# Nanobody variants against acetolactate synthase

The starting design is a nanobody (VHH) that sits against the β-strands of an acetolactate synthase chain, mainly through CDR2, with further contacts from CDR3 and the framework.

Target sequence: MERYLLDIKADDKPVLLERVLRVIRHRGFIIKQVAATQNHESHVASVEIIVDSDRPITFITNQIEKLWDVRTVDVTKIARDQLPNNNLQQKVCA

Starting design: EVQLVESGGGLVKPGGSLRLSCAASGFPVRNYIMAWFRQAPGKEREFVSAIFPLGLTNYVDSVKGRFTISRDNAKNSLYLQMNSLRAEDTAVYYCAAWKRKGRDIGNLAYWGQGTLVTVSS

Backbone model:
Amino acid sequence: MERYLLDIKADDKPVLLERVLRVIRHRGFIIKQVAATQNHESHVASVEIIVDSDRPITFITNQIEKLWDVRTVDVTKIARDQLPNNNLQQKVCA
Amino acid sequence: EVQLVESGGGLVKPGGSLRLSCAASGFPVRNYIMAWFRQAPGKEREFVSAIFPLGLTNYVDSVKGRFTISRDNAKNSLYLQMNSLRAEDTAVYYCAAWKRKGRDIGNLAYWGQGTLVTVSS
């Protein structure tokens, strides 16, 4: 099971976060953490989501990118050792 | 030119505290994933903690509740407050930064040269 950071930039719309989270939940990805901010002057919403999954991350990034208000989706694989089974160790790529 | 310079390492007794600093130049830390890694003698480098641009944090289980990662965007610096130190925390601690490259899975990573932390009686 791998851990990813999703970094999403989108138009600042009230239902944006709900739509993004719905895509992730419907695809069976485990949402670990969510942060979101809005820049009222630029009308940009920034969303960061940490997810765990053993499925390809493209299953959700392709769908999130199709949302009307989403401008960009960036993905970063990150270290994962918060699961109960700690015999899985990963290094961050250098 | 990107540089990461760690400081604050030293010798400390078990149960003690240290605060590591990482001064960054050549990029704004607020836009990067910032992290601490450590490498004990004879072992592979292991993840310790990360802080993400919007403030999410991640910790290895062995340091949760004892270590706190933080960032000061105005000083362009990363910190690791280490409390209740144990002998197994002895290692060289490295500051790392990476920035997302478009929509690619994976990142370019920058590393500091490390600061030594020794926990011993």

The structures are modeled, so every effect on binding described here is a prediction rather than a measurement. Each trial is compared with the parent, the best design so far. Numbering is sequential along each chain, not by an antibody scheme, and residues belong to the binder unless marked as the target's.

Trial 1. Trp98Gly removes a bulky CDR3 side chain that only grazes target Thr76. The replacement is predicted to strengthen binding greatly, and the variant becomes the parent. Gly98 makes no lasting contact, but the pose shifts: Ile105 now forms a backbone-to-backbone hydrogen bond with target Lys77 and rests on target Ile78. Losing the indole probably lets CDR3 settle along this strand.

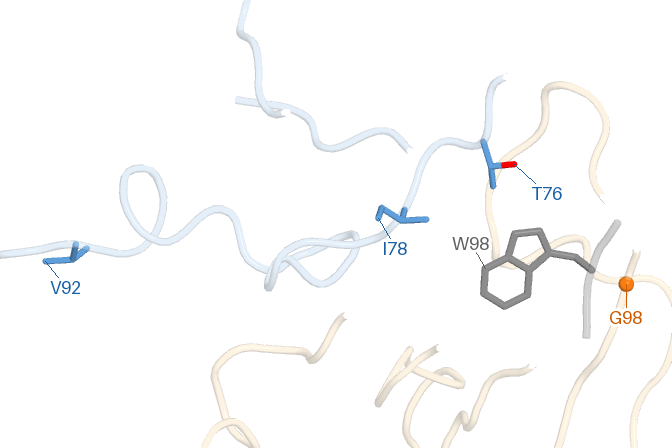
Trp98Gly with target Thr76, Ile78 and Val92; the old side chain is gray, the new residue orange and the target's residues blue. The close-ups each come from a single predicted structure, whose polar contacts are dashed; a bond that most other predictions lack is treated as absent in the text.

Trial 2. Leu56Ile, Asn58Asp and Gly102Val come together. In CDR2, Leu56 covers target Gln33, Val34, Ala35, Glu48 and Ile50, while Asn58 hydrogen-bonds to target Arg3 and Ala79 and touches target Ile78. In CDR3, Gly102 pairs with the backbone of target Val75. The set is expected to hurt badly and is dropped. The pose shifts, Ile56 covers a partly different patch, and Asp58 and Val102 lack the old hydrogen bonds. Phe47 and Phe52 also lose packing. No single replacement can be blamed.

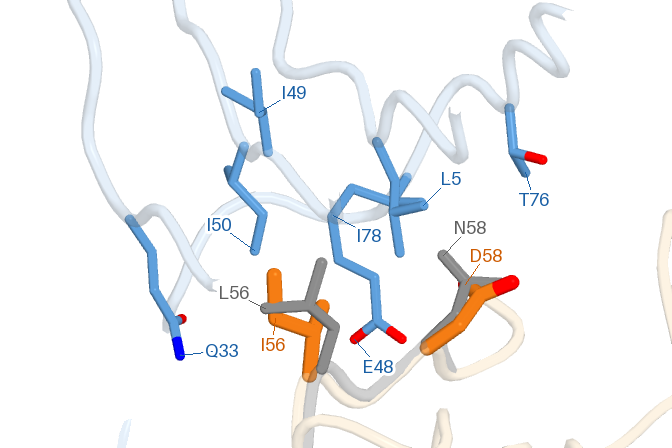
Leu56Ile and Asn58Asp near target Gln33, Ile50 and Ile78, with the parent overlaid on the new pose.

Trial 3. Asp104Trp enlarges a CDR3 residue that brushes target Thr76 and Lys77. Predicted binding is about the same, so the parent stays. Trp104 lies against target Lys77, Ile78 and Ala79, but the added contact brings no evident benefit.

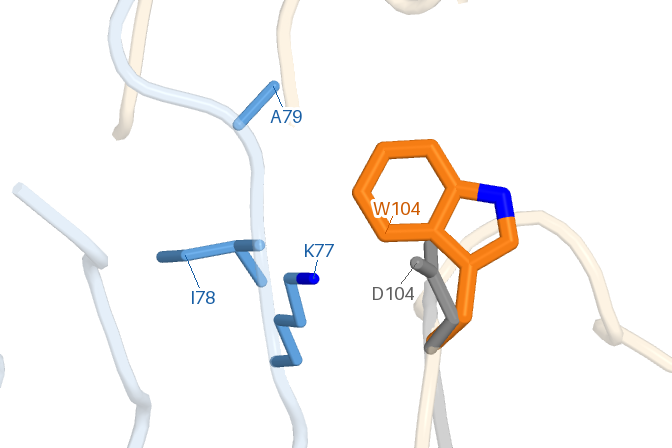
Asp104Trp beside target Lys77, Ile78 and Ala79.

Trial 4. Arg100Thr shortens a CDR3 side chain that, in this parent, only skims target Asp74 and Thr76. The replacement is expected to help and is carried forward. Thr100 hydrogen-bonds to target Thr76, and Lys101 comes to rest on target Asp74. A short hydroxyl-bearing side chain seems to fit here better than a long, flexible arginine.

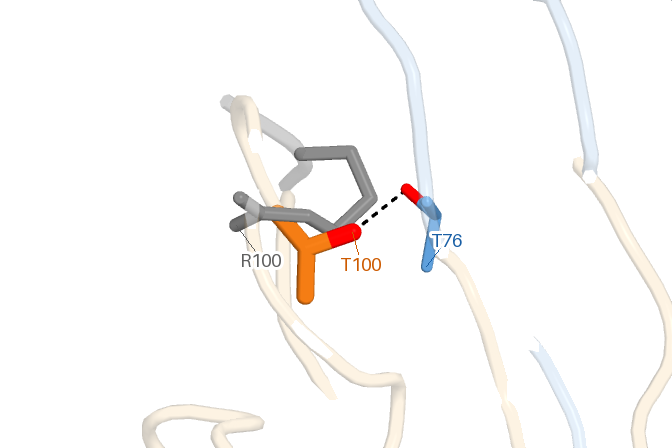
Arg100Thr at target Thr76, with the parent overlaid on the new pose.

Trial 5. Leu56Val trims the side chain spanning two target strands, at Gln33 to Ala35 and Glu48 to Ile50. Binding is predicted to weaken, and leucine stays. Val56 reaches only target Gln33, Ala35 and Ile50, and Phe52 loses touch with target Ile50, although framework Asp61 now meets target Asp81. Valine is probably too short to cover the patch.

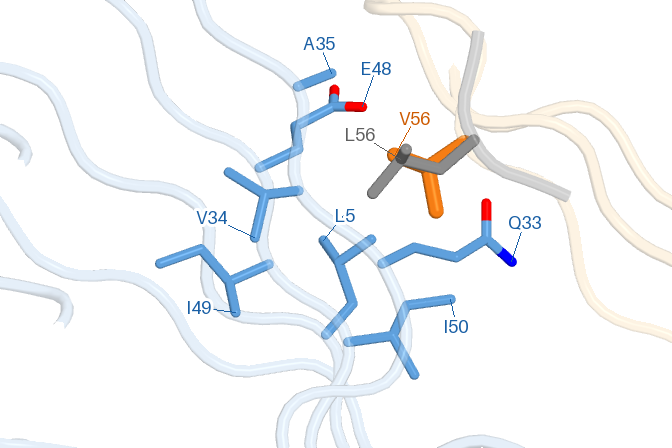
Leu56Val over target Gln33 to Ala35 and Glu48 to Ile50.

Trial 6. Asp104Asn removes the charge from a residue in light contact with target Thr76 and Lys77. Little change in binding is expected, and the parent is kept. Asn104 leans on target Lys77; the charge apparently matters little, despite the nearby lysine.

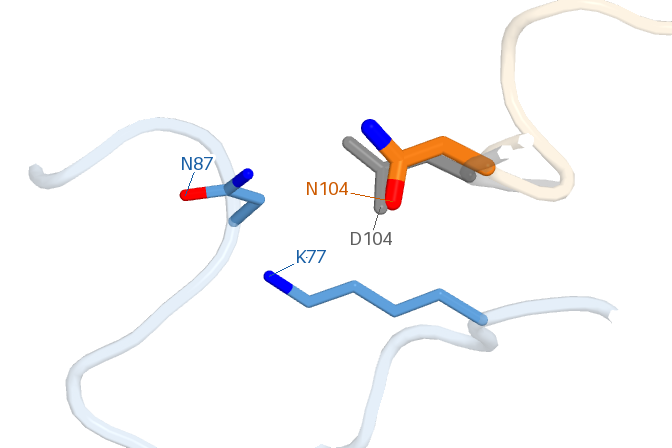
Asp104Asn near target Lys77 and Asn87, with the parent overlaid on the new pose.

Trial 7. Asn31Asp in CDR1 accompanies Lys99Thr and Gly102Val in CDR3. Neither Asn31 nor Lys99 touches the target consistently, while Gly102 bonds to the backbone of target Val75. Together they are predicted to strengthen binding, and all three enter the parent. Asp31 and Thr99 remain off the interface. The backbones of Val102 and Thr100 now hydrogen-bond to target Thr76, and Thr100 gains packing and a hydrogen bond with target Asp7. CDR3 seems better seated, though the credit cannot be divided among the replacements.

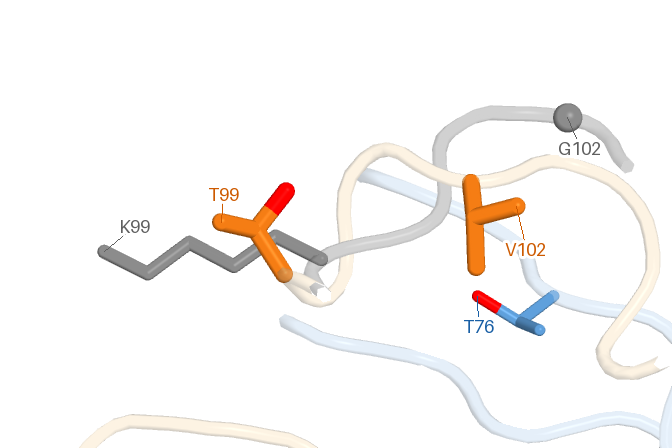
Gly102Val and Lys99Thr with target Thr76, the parent overlaid on the new pose.

Trial 8. Asp104Thr puts a neutral, branched residue where aspartate grazes target Thr76 and Lys77. It is expected neither to help nor to hurt, and is not kept. Thr104 touches the same pair just as lightly, and a new contact between framework Phe47 and target Ile78 makes no apparent difference.

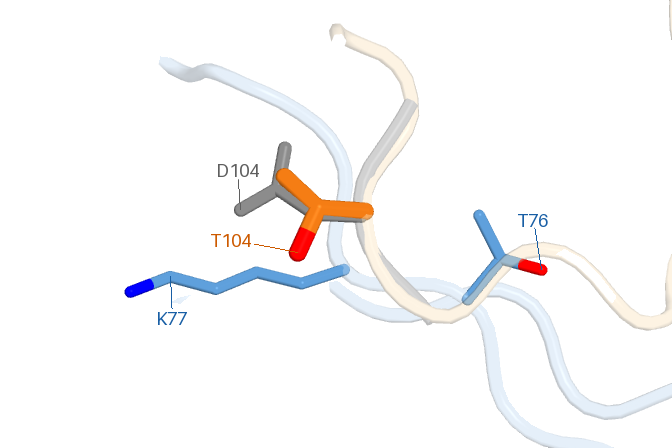
Asp104Thr beside target Thr76 and Lys77.

Trial 9. This trial combines Phe52Ile and Leu54His in CDR2 with Arg103Phe in CDR3. Phe52 rests on target Leu5, Ile50 and Ile78, Leu54 nestles among target Ala35, Ala36, Ser46, Val47 and Glu48, and Arg103 pairs with the backbone of target Lys77. Binding is predicted to weaken sharply, so the parent stands. The variant cannot be placed reliably on the target, leaving no contacts to interpret. Disturbing two hydrophobic CDR2 contacts at once is a plausible cause.

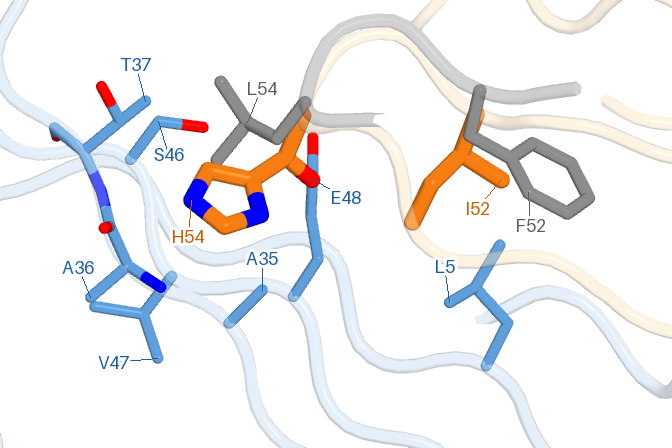
Leu54His and Phe52Ile with target Leu5, Ala35 to Thr37 and Ser46 to Glu48.

Trial 10. Ile105Leu moves the branch in a CDR3 residue that touches target Ile78 and bonds to the backbone of target Lys77. Predicted binding holds level, and isoleucine is retained. Leu105 keeps both interactions and also reaches target Thr76, suggesting that either aliphatic shape serves.

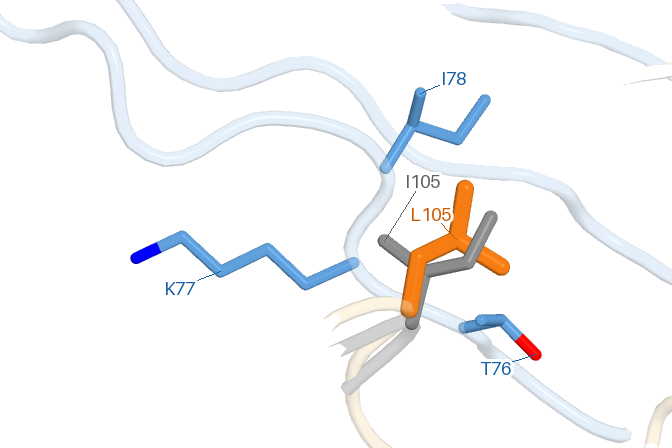
Ile105Leu against target Thr76, Lys77 and Ile78.

Trial 11. Leu56Ile, Asn58Tyr and Thr100Pro are combined. Leu56 bridges its two target strands, Asn58 engages target Arg3 and Ile78, and Thr100 hydrogen-bonds to target Asp7 and Thr76. The combination is expected to hurt and is set aside. Ile56 and Tyr58 keep the old partners, and Tyr58 reaches target Ile50 as Phe52 loses it. Pro100, lacking a hydroxyl, gives up the bond to target Asp7. Either loss could contribute.

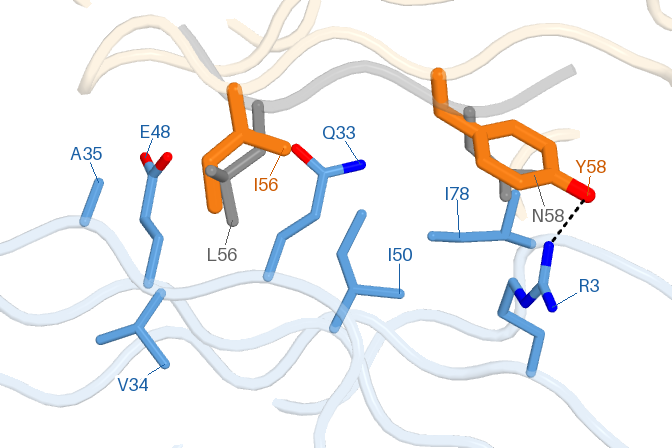
Leu56Ile and Asn58Tyr among target Arg3, Gln33, Ile50 and Ile78.

Trial 12. Gly55His, Thr100Tyr and Arg103Tyr introduce three rings. In the parent, Gly55 of CDR2 skims target Glu48, Thr100 bonds to target Asp7 and Thr76, and Arg103 pairs with target Lys77 through the backbone. The set is predicted to weaken binding and is not adopted. His55 and Tyr103 preserve the old contacts. Tyr100 trades both hydrogen bonds for one to target Glu48, which Pro53 no longer touches. Crowding at position 100 may be responsible, but that replacement is not tested alone.

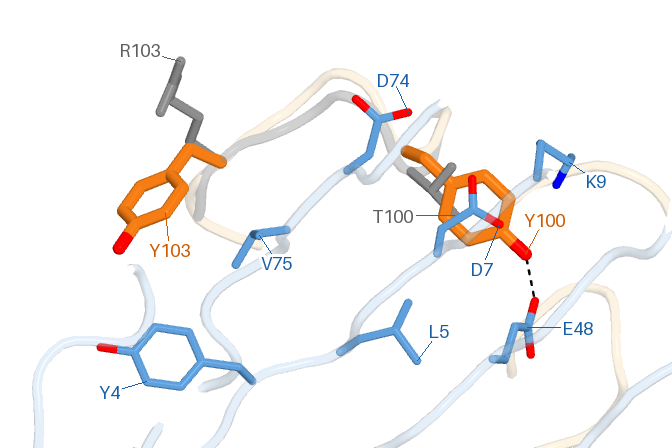
Thr100Tyr and Arg103Tyr with target Leu5, Asp7, Glu48 and Asp74.

Trial 13. Asn58Asp, now alone, adds a charge to the residue that hydrogen-bonds to target Arg3 and touches target Ile78. No appreciable change in binding is predicted, and asparagine stays. Asp58 forms a salt bridge with target Arg3 but leaves target Ile78, and the two effects may cancel.

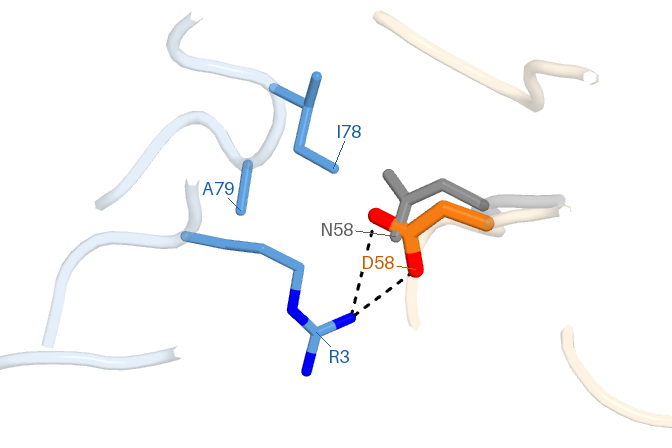
Asn58Asp near target Arg3, Ile78 and Ala79.

Trial 14. Leu54His places a polar ring where leucine fits among target Ala35, Ala36 and Ser46 to Glu48. This is expected to hurt severely, and the parent is unchanged. His54 hydrogen-bonds to target Ser46 and Glu48 but loses target Ala35, Ala36 and Val47. The pose shifts, and Pro53 comes away from target Glu48. The new polar bonds apparently cannot make up for the lost nonpolar packing.

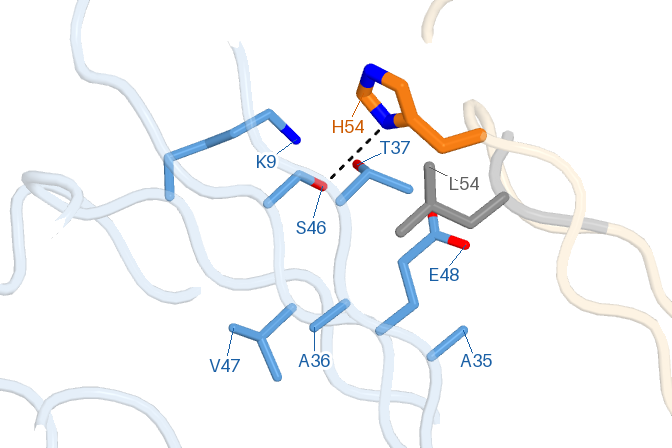
Leu54His with target Ala35 to Thr37 and Ser46 to Glu48.

Trial 15. Phe52Ile, Leu54Asp and Arg103Ile alter, respectively, the ring on target Leu5, Ile50 and Ile78, the leucine beside target Ala35 and Val47, and the backbone partner of target Lys77. A large loss of binding is predicted, and none is kept. Modeling yields no dependable placement. Burying a carboxylate next to target Glu48 would probably be costly, though the other replacements may share the blame.

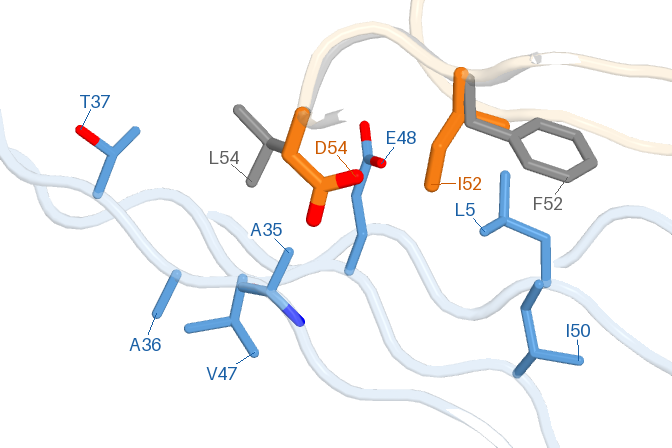
Leu54Asp and Phe52Ile near target Leu5, Ala35, Glu48 and Ile50, with the variant overlaid on the parent's pose.

Trial 16. Val102Leu lengthens a residue whose backbone hydrogen-bonds to target Thr76. The replacement is expected to hurt, so valine remains. Leu102 keeps the bond and adds packing against the same threonine, so the contacts do not explain the result.

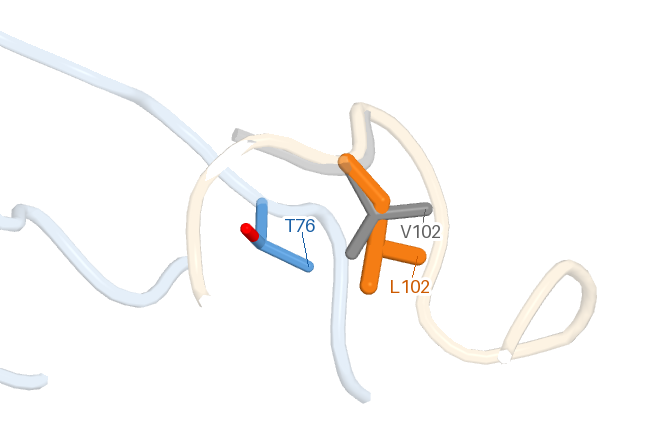
Val102Leu beside target Thr76.

Trial 17. Thr100Ser removes a methyl group from the residue bonded to target Asp7 and Thr76. Binding is predicted to stay much the same, and the parent is retained. Ser100 reproduces these contacts, which suggests that the methyl is dispensable.

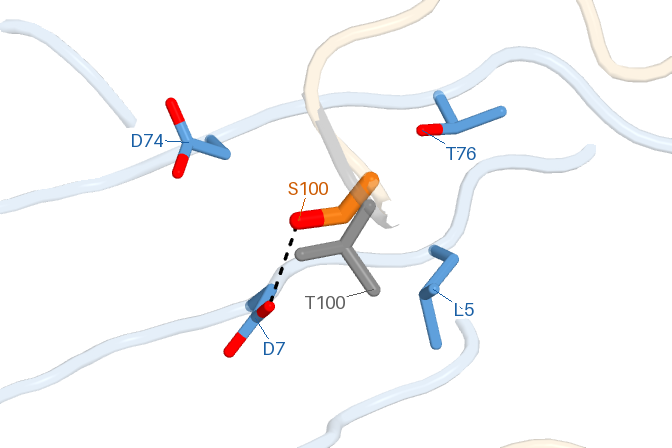
Thr100Ser among target Leu5, Asp7, Asp74 and Thr76.

Trial 18. Val29Leu enlarges a CDR1 residue with no lasting target contact. The expected effect on binding is neutral, and valine stays. Leu29 also lies off the interface, which probably accounts for this.

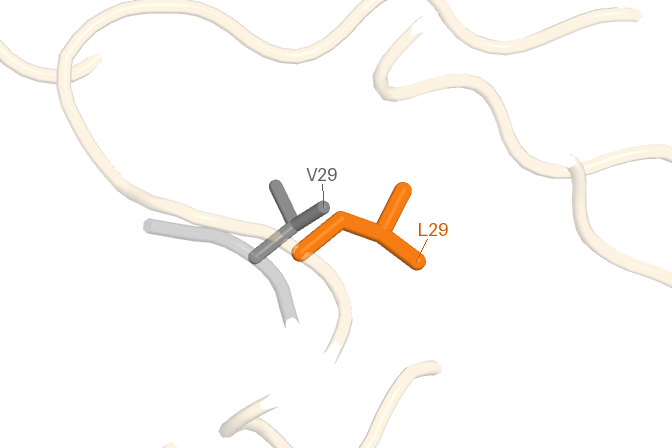
Val29Leu, with no target residue close enough to draw.

The best design overall is the variant from trial 7, carrying Asn31Asp, Trp98Gly, Lys99Thr, Arg100Thr and Gly102Val. It is predicted to bind far more strongly than the starting design, and its interface is modeled with confidence.

Final design: EVQLVESGGGLVKPGGSLRLSCAASGFPVRDYIMAWFRQAPGKEREFVSAIFPLGLTNYVDSVKGRFTISRDNAKNSLYLQMNSLRAEDTAVYYCAAGTTKVRDIGNLAYWGQGTLVTVSS

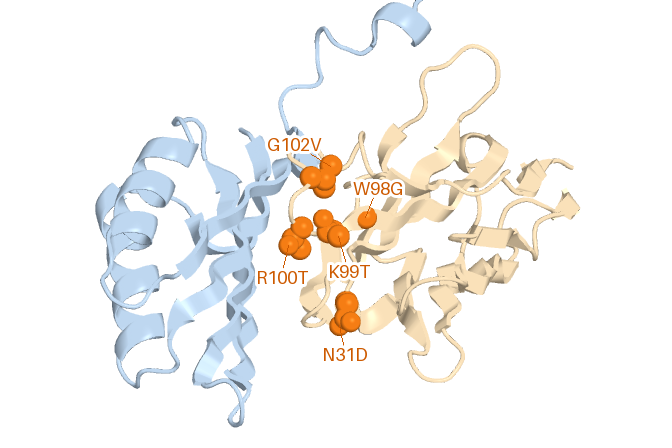
The final complex, with the target pale blue, the binder pale orange and side chains that differ from the start as orange spheres.

Against this target, the predictions favor a hydrophobic CDR2 surface: Phe52 on target Leu5, Ile50 and Ile78, and leucines at 54 and 56 spanning the strands that carry target Ala35 and Glu48. They disfavor shortening Leu56 and, much more strongly, making position 54 polar. The case for an aromatic ring at 52 is less direct, since it is never replaced alone. Either asparagine or aspartate at 58 can partner target Arg3.

In CDR3, the predictions favor a loop lying close along target Thr76 to Ile78, held by backbone hydrogen bonds from positions 100, 102, 103 and 105, with Lys101 forming a salt bridge to target Asp74. The preferred residues are glycine over tryptophan at 98, threonine or serine at 100 facing target Asp7, valine over leucine at 102, and isoleucine or leucine at 105. Position 104 tolerates varied side chains without gain, while added bulk at 98, 100 or 102 is expected to hurt.